# Tuning a nanobody against a gamma-glutamylcyclotransferase family protein

Starting nanobody (VHH): QVQLVESGGGLVQAGDSLRLSCAASGRTSDIYIMGWFRQAPGKERERVASILFENGDTDYADSVKGRFTISRDNAKRTLYLQMNTLKPEDTAVYYCAALDYFNKVYWGQGTQVTVSS

Target, a gamma-glutamylcyclotransferase family protein from Limnohabitans sp. Rim8, possibly a single domain: MNYYIFIYGTLLPGLGLHPHMLGGLWVADARCHAHLYDLGEYPGMTRSMPGDPSCVTGEVYTVDESHLHRLDELEGLVPGNDEASLYLRQRITLVNPGNLLSFEVWGYFYNGSLTGCPRIHSGDYKEYLSCKFSGLRE

Backbone model:
Amino acid sequence: MNYYIFIYGTLLPGLGLHPHMLGGLWVADARCHAHLYDLGEYPGMTRSMPGDPSCVTGEVYTVDESHLHRLDELEGLVPGNDEASLYLRQRITLVNPGNLLSFEVWGYFYNGSLTGCPRIHSGDYKEYLSCKFSGLRE
Amino acid sequence: QVQLVESGGGLVQAGDSLRLSCAASGRTSDIYIMGWFRQAPGKERERVASILFENGDTDYADSVKGRFTISRDNAKRTLYLQMNTLKPEDTAVYYCAALDYFNKVYWGQGTQVTVSS
Repeated sequence: MNYYIFIYGTLLPGLGLHPHMLGGLWVADARCHAHLYDLGEYPGMTRSMPGDPSCVTGEVYTVDESHLHRLDELEGLVPGNDEASLYLRQRITLVNPGNLLSFEVWGYFYNGSLTGCPRIHSGDYKEYLSCKFSGLRE
Repeated sequence: QVQLVESGGGLVQAGDSLRLSCAASGRTSDIYIMGWFRQAPGKERERVASILFENGDTDYADSVKGRFTISRDNAKRTLYLQMNTLKPEDTAVYYCAALDYFNKVYWGQGTQVTVSS
């Protein structure tokens, strides 16, 4: 059977790592209760406090177990060693989960330093890239 | 990684048209968005027009809406800016720019457009 995985960064359709989602099935557009940061070459989300209104925009897919392990490897998850992992795969809280309410939905949370990393307040990585481009001065 | 080379600039009269080209080479499959920027003497560089590679959505600065059209040819890996009804205030160095999926920005060297009255 399959796992529900929330993606919000370079795995999204139209972005460079999306081919790694081939073989998965799109389920829904979704939002996750989390904070989003610009880590340079890719974004990362982090947990927020209960009641924090901040959301991260993304999509939910189903993937089988072997596909999930390949995504874990891509995200730098080291089995049995959270301290060494770049991202941790953890259960997320969806905003307005709808039909997904009774399912475990997983997401990748950044596990490194946020020092010097800008916050993406909109929580929308594609919109962020477009706005960043439009604001270039040199 | 990505190289951008502009062409098509020159000296024209007010009311004329010009078409700028930007040839892209290298790892162009990684490009998320491309656009044209311009910098007049004594002013900051500003966005003129942009096109999103995923779906072709375009956006324009208010000062050029209705006069300029951005487009691309994927087969030729070339970005275009059609500039109609040119005004002296359009005089600037025009730069091609790209942002890739890894948040890296690329600039061309620029092409001069001069619009005389």

The starting binder gathers I33, F37, S50, A97 and L99 around F133 on a target helix. Binder Y32 lies against target L15 and L129, while CDR3 reaches the target's G14–G16 loop, D38 and E41. Numbering runs sequentially along each chain rather than following an antibody scheme.

All structures and outcomes here are predictions, with no affinity measurements behind them. Every substitution is in the binder, and each variant is compared with its parent, the best design up to that point.

## 1. D100T+K104R

Is D100T+K104R bad news for predicted binding?

Result: No, it is good news, and this variant becomes the parent. In CDR3, K104 has no stable contact, whereas R104 forms a salt bridge with target E41. Binder N103 adds a backbone hydrogen bond to target K132. Arginine's reach plausibly helps, but D100T may contribute too, although neither residue there holds a steady contact.

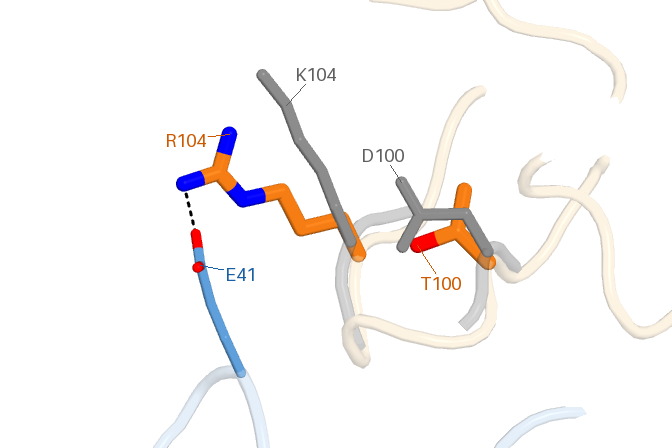
D100T+K104R beside target E41, with old side chains gray, new ones orange and target residues blue. Each close-up shows one of several predicted models, with close polar atoms joined by dashes; the discussion ignores those that don't recur across predictions.

## 2. I33G+L99F

Is I33G+L99F a predicted upgrade?

Result: No, a large downgrade, with no reliable pose. In the parent, I33 in CDR1 and L99 in CDR3 both touch target F133, and L99 also meets L129. Glycine removes a hydrophobic side chain, while phenylalanine may crowd the helix.

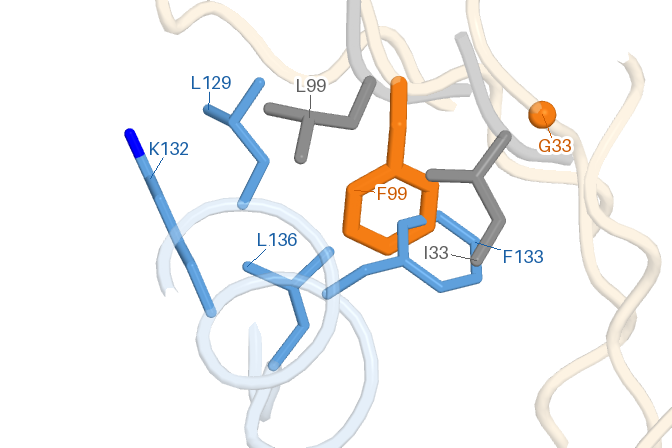
I33G+L99F overlaid on the parent's pose, near target L129, K132, F133 and L136.

## 3. Y32M+N103E

How should Y32M+N103E rank in predicted binding?

Result: Far below the parent, and its placement is uncertain. Y32 in CDR1 covers target L15 and L129, and N103 in CDR3 hydrogen-bonds to target D38, K132 and the G40 backbone. Glutamate cannot donate hydrogen bonds as asparagine does and may repel D38, though losing the tyrosine could also matter.

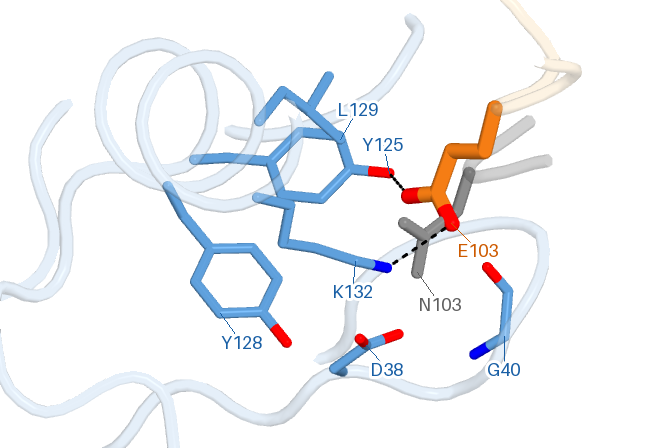
N103E among target D38, G40, L129 and K132.

## 4. F102P+N103L

Does F102P+N103L spell trouble for predicted binding?

Result: Yes, serious trouble. P102 still touches target E41, but L103 trades the asparagine's hydrogen bonds for contact with target L129. Binder Y101 shifts from target L15 toward T10 and L17. Hydrophobic contact seems a poor substitute for the polar network, and proline may also distort CDR3.

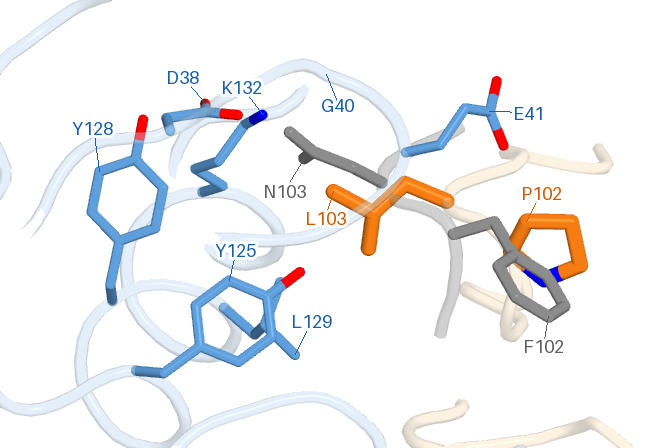
F102P+N103L near target D38, G40, E41, L129 and K132.

## 5. S50I+R104Y

Does S50I+R104Y count as an upgrade in the model?

Result: No, a steep downgrade. In CDR2, I50 touches target F133 just as serine does. Y104 hydrogen-bonds to target E41 and lies against it, but the salt bridge goes, as does binder N103's backbone bond to target K132. Lost charge pairing or crowding at position 50 could be responsible.

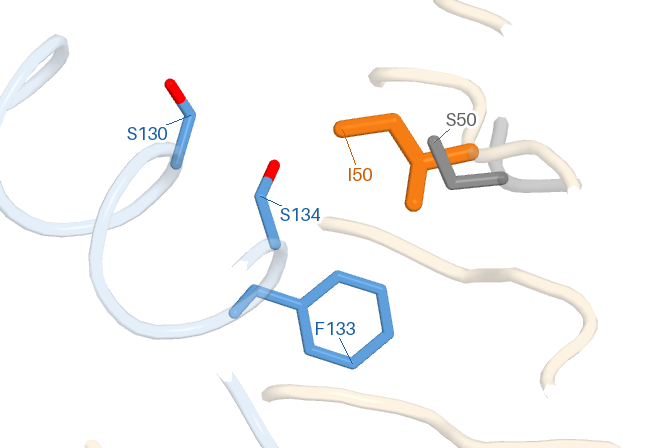
S50I beside target S130, F133 and S134.

## 6. I33V+F102S

Where does I33V+F102S stand in expected binding?

Result: Well below the parent, without a dependable pose. Valine shortens the side chain that meets target F133, and serine removes the ring resting against target E41. Both shrink the nonpolar surface, and their effects cannot be separated.

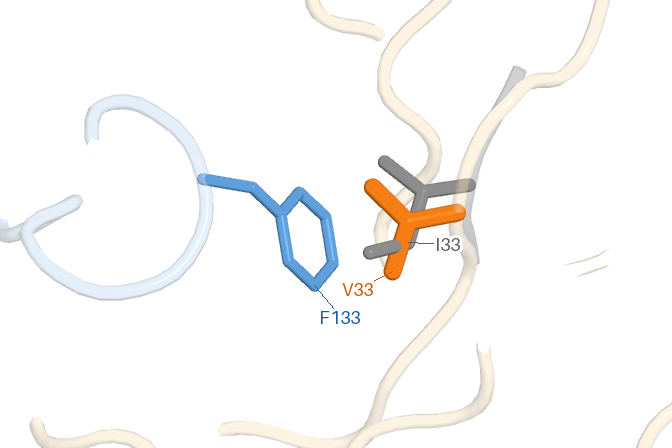
I33V next to target F133.

## 7. L52F+F102I

Is L52F+F102I bad news for modelled binding?

Result: No, neither good nor bad, so the parent stays. In CDR2, L52 only grazes target S130, while F52 settles against it. I102 keeps the contact with target E41, and binder N103 loses its backbone bond to target K132. Position 102 apparently needs no ring here, unless the substitutions offset each other.

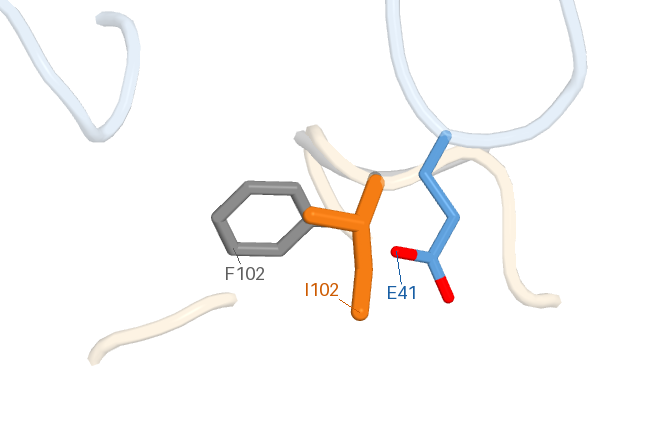
F102I next to target E41.

## 8. A97G+L99F

Is A97G+L99F expected to be an upgrade?

Result: No, a major downgrade, and the binder finds no convincing position. Both original CDR3 residues touch target F133. Trimming the alanine evidently does not rescue L99F. Its two poor showings suggest that a ring fits badly there, although each comes with a glycine substitution.

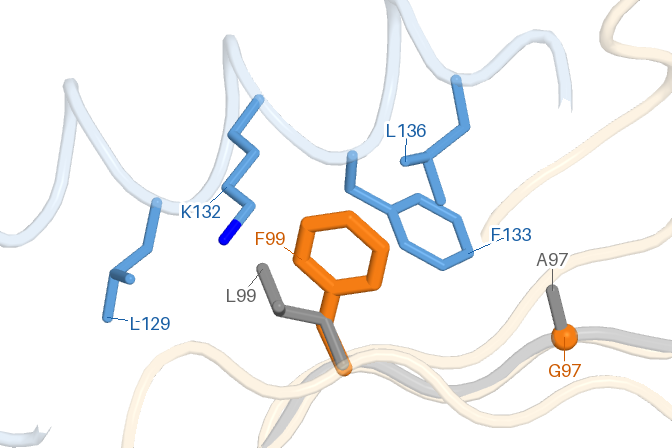
A97G+L99F overlaid on the parent's pose, near target L129, K132, F133 and L136.

## 9. Y32H+R104I

How does Y32H+R104I rank in computed binding?

Result: Far below the parent, with no trustworthy pose. Histidine offers target L15 and L129 a smaller, more polar ring, and isoleucine cannot form a salt bridge with target E41. Either loss could explain the drop.

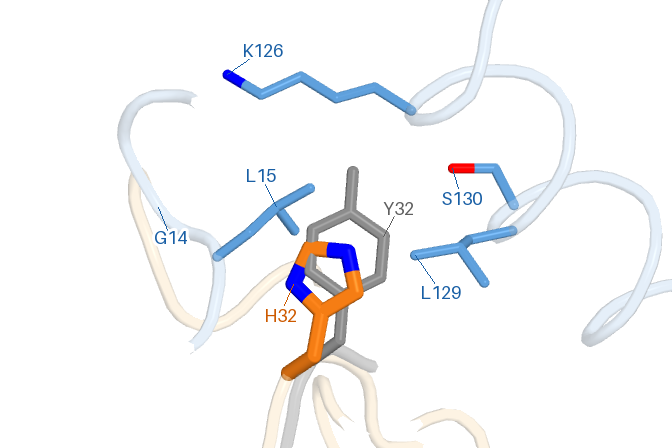
Y32H near target G14, L15, K126, L129 and S130.

## 10. Y32G+L99M

Is Y32G+L99M bad news for expected binding?

Result: Yes, very bad. G32 has no lasting contact, while M99 keeps target L129 and F133 and adds K132. Binder F102 gains target G16 and L17, and binder E44 lies against target R137. However, binder N103 loses its bond to target D38 and its backbone bond to K132. The added contacts apparently cannot replace the tyrosine and these bonds.

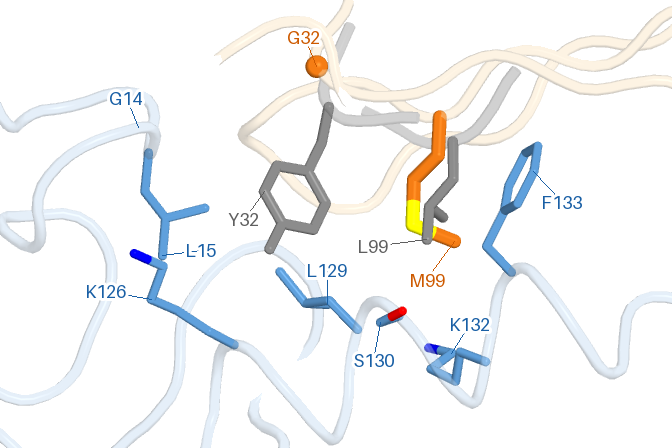
Y32G+L99M near target L15, L129, K132 and F133.

## 11. Y32Q+E54T

Do the predictions make Y32Q+E54T an upgrade?

Result: No, a severe downgrade, with the pose unresolved. Glutamine puts a polar group where tyrosine meets target L15 and L129. In CDR2, threonine lacks the charge that pairs E54 with target K126. Both are plausible costs.

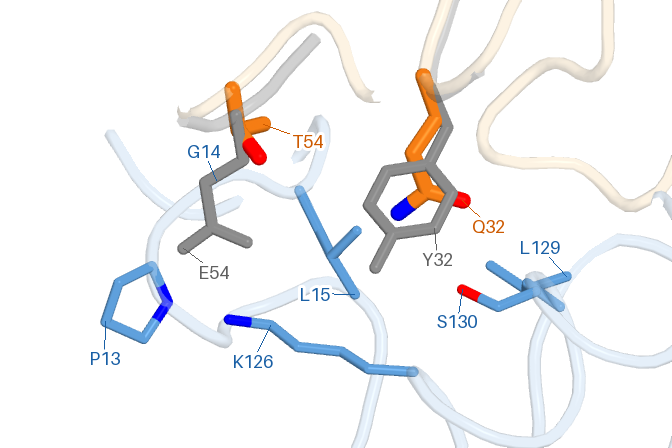
Y32Q+E54T overlaid on the parent's pose, near target G14, L15, K126 and L129.

## 12. S50Q+E54Q

Where should S50Q+E54Q be placed for predicted binding?

Result: Below the parent. Q50 keeps target F133 and adds a hydrogen bond to S130. Q54 keeps target G14, bonds to the P13 backbone and replaces the K126 salt bridge with a hydrogen bond. Binder N103 loses its backbone bond to target K132. The new bonds may not repay the lost charge or the extra bulk at position 50.

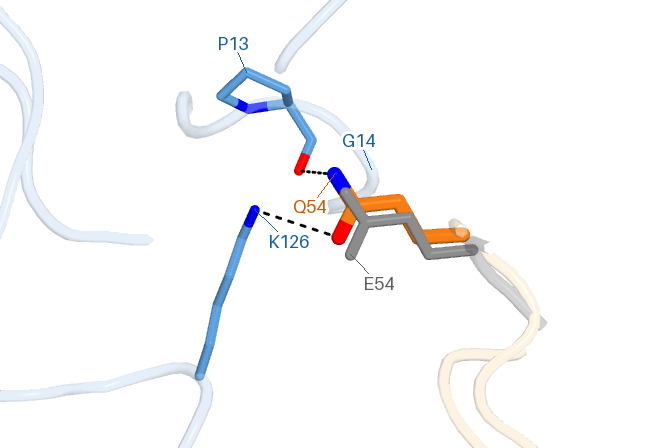
E54Q beside target P13, G14 and K126.

## 13. Y32Q+R104Y

Does Y32Q+R104Y bode ill for modelled binding?

Result: Yes, the predicted loss is large, and no pose is credible. The variant gives up both the ring against target L15 and L129 and the positive charge facing target E41. Each substitution has already fared poorly with another partner, but neither is isolated.

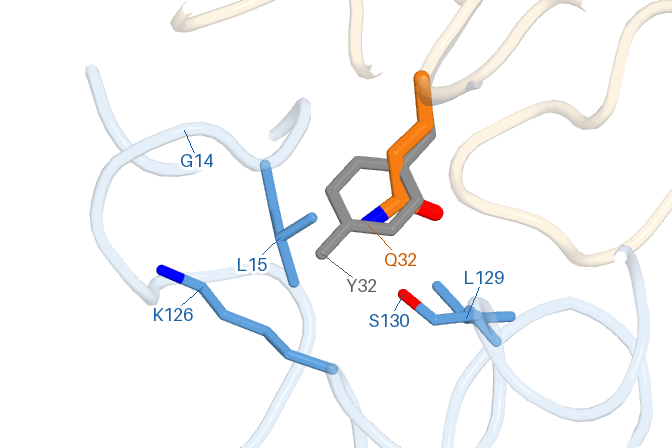
Y32Q overlaid on the parent's pose, near target L15, K126 and L129.

## 14. F53P+Y101K

Is F53P+Y101K a computed upgrade?

Result: Yes, a large one, and this variant becomes the parent. In CDR3, K101 keeps the tyrosine's contacts with target L15 and G16, adds G14 and forms a backbone-to-backbone hydrogen bond with G16. Binder F102 now meets target G16 and L17, and binder E44 lies against target R137.

The gain comes even though binder E54 lets go of target G14 and K126, and binder N103 loses its backbone bond to target K132. A flexible lysine may let CDR3 nestle closer to the target loop. Position 53 has no steady contact before or after, but proline could contribute by reshaping CDR2.

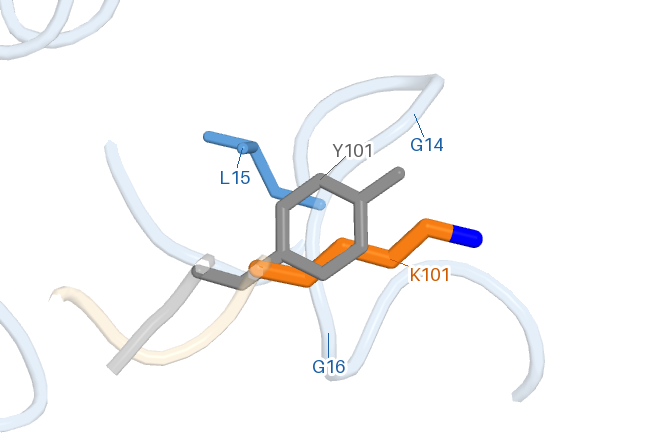
Y101K against target G14, L15 and G16.

## 15. Y32F+K101F

How should Y32F+K101F rank in modelled binding?

Result: Far below the parent. F32 keeps target L15 and L129 but exchanges G14 for K126 and S130. F101 still touches target G14–G16 but lacks the backbone hydrogen bond, and binder N103 shifts its packing from target E41 to K132. A ring at 101 may hinder the close approach, though the missing hydroxyl at 32 could also count.

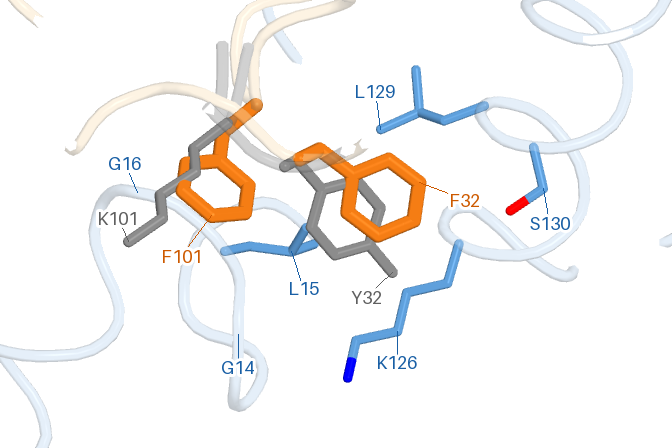
Y32F+K101F near target G14, L15, G16, K126, L129 and S130.

## 16. Y32N+I33V

Is Y32N+I33V bad news for computed binding?

Result: Yes, very bad, and the binder cannot be placed reliably. In this parent, Y32 touches target G14, L15 and L129, while I33 touches target S130 and F133. Shrinking both probably leaves that largely hydrophobic surface poorly covered.

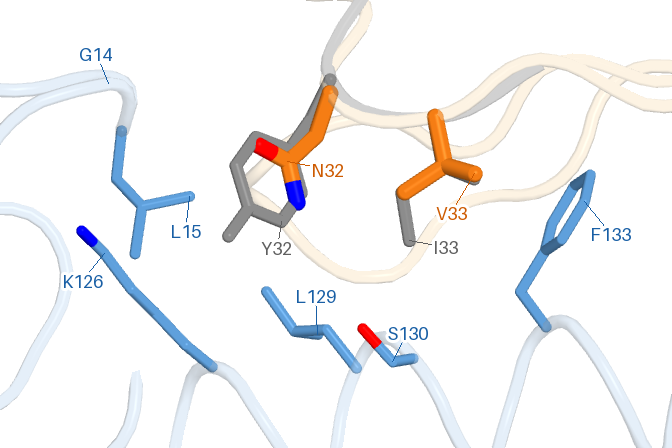
Y32N+I33V overlaid on the parent's pose, near target L15, L129, S130 and F133.

## 17. F102P+V105Y

Is F102P+V105Y an upgrade in predicted binding?

Result: No, a sharp downgrade, with no well-supported pose. Proline removes the ring against target G16 and L17 and constrains the CDR3 backbone. Tyrosine may be too bulky where V105 meets target L136.

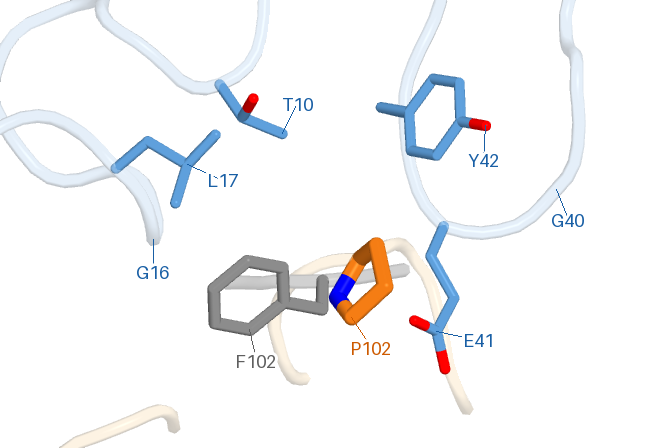
F102P overlaid on the parent's pose, near target G16, L17 and E41.

## 18. Y32L+I33V

Where does Y32L+I33V fall in predicted binding?

Result: Below the parent. L32 keeps target L15 and L129 but loses G14, and V33 keeps target F133 but loses S130. The drop is milder than with Y32N+I33V on the same parent, suggesting that position 32 takes a hydrophobic side chain better than a small polar one.

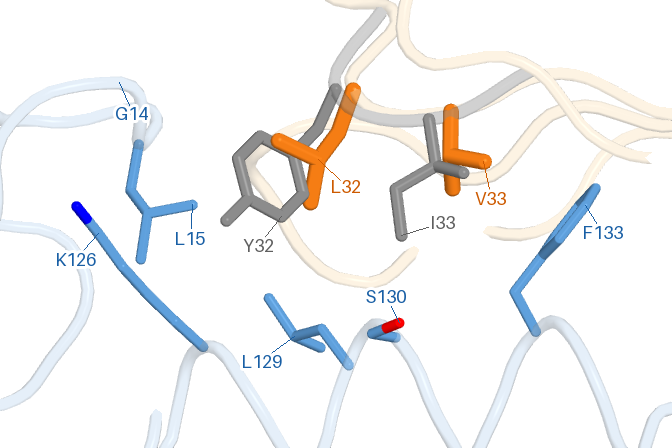
Y32L+I33V near target G14, L15, L129, S130 and F133.

## The final design and what the target favors

The best design is variant 14, carrying F53P+D100T+Y101K+K104R. It has a confidently modelled interface and is predicted to bind far better than the start.

Final sequence: QVQLVESGGGLVQAGDSLRLSCAASGRTSDIYIMGWFRQAPGKERERVASILPENGDTDYADSVKGRFTISRDNAKRTLYLQMNTLKPEDTAVYYCAALTKFNRVYWGQGTQVTVSS

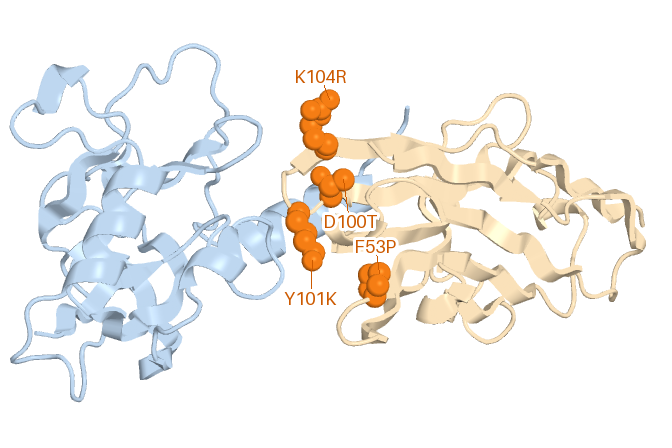
The final complex, with the target pale blue, the binder pale orange and the substituted side chains as orange spheres.

Because substitutions come in pairs, preferences at single positions are inferences. The predictions favor a close hydrophobic fit around target F133 and L136, supplied by binder I33, F37, A97, L99, V105 and W107, with a small serine at 50. They also favor tyrosine at 32 across target L15 and L129, since every variant replacing it ranks lower.

In CDR3, the favored arrangement has lysine at 101 along the target's G14–G16 loop and a sizeable hydrophobic residue at 102. Asparagine at 103 bonds to target D38, G40 and K132, and arginine at 104 pairs with target E41. Framework E44 keeps a salt bridge with target R137, whereas the one from binder E54 to target K126 appears dispensable in the final design.

The predictions argue against shrinking positions 32 and 33, putting a ring at 99 or a proline at 102, and giving up the amide at 103 or the positive charge at 104. Extra contacts are no assurance of better predicted binding when these features are lost.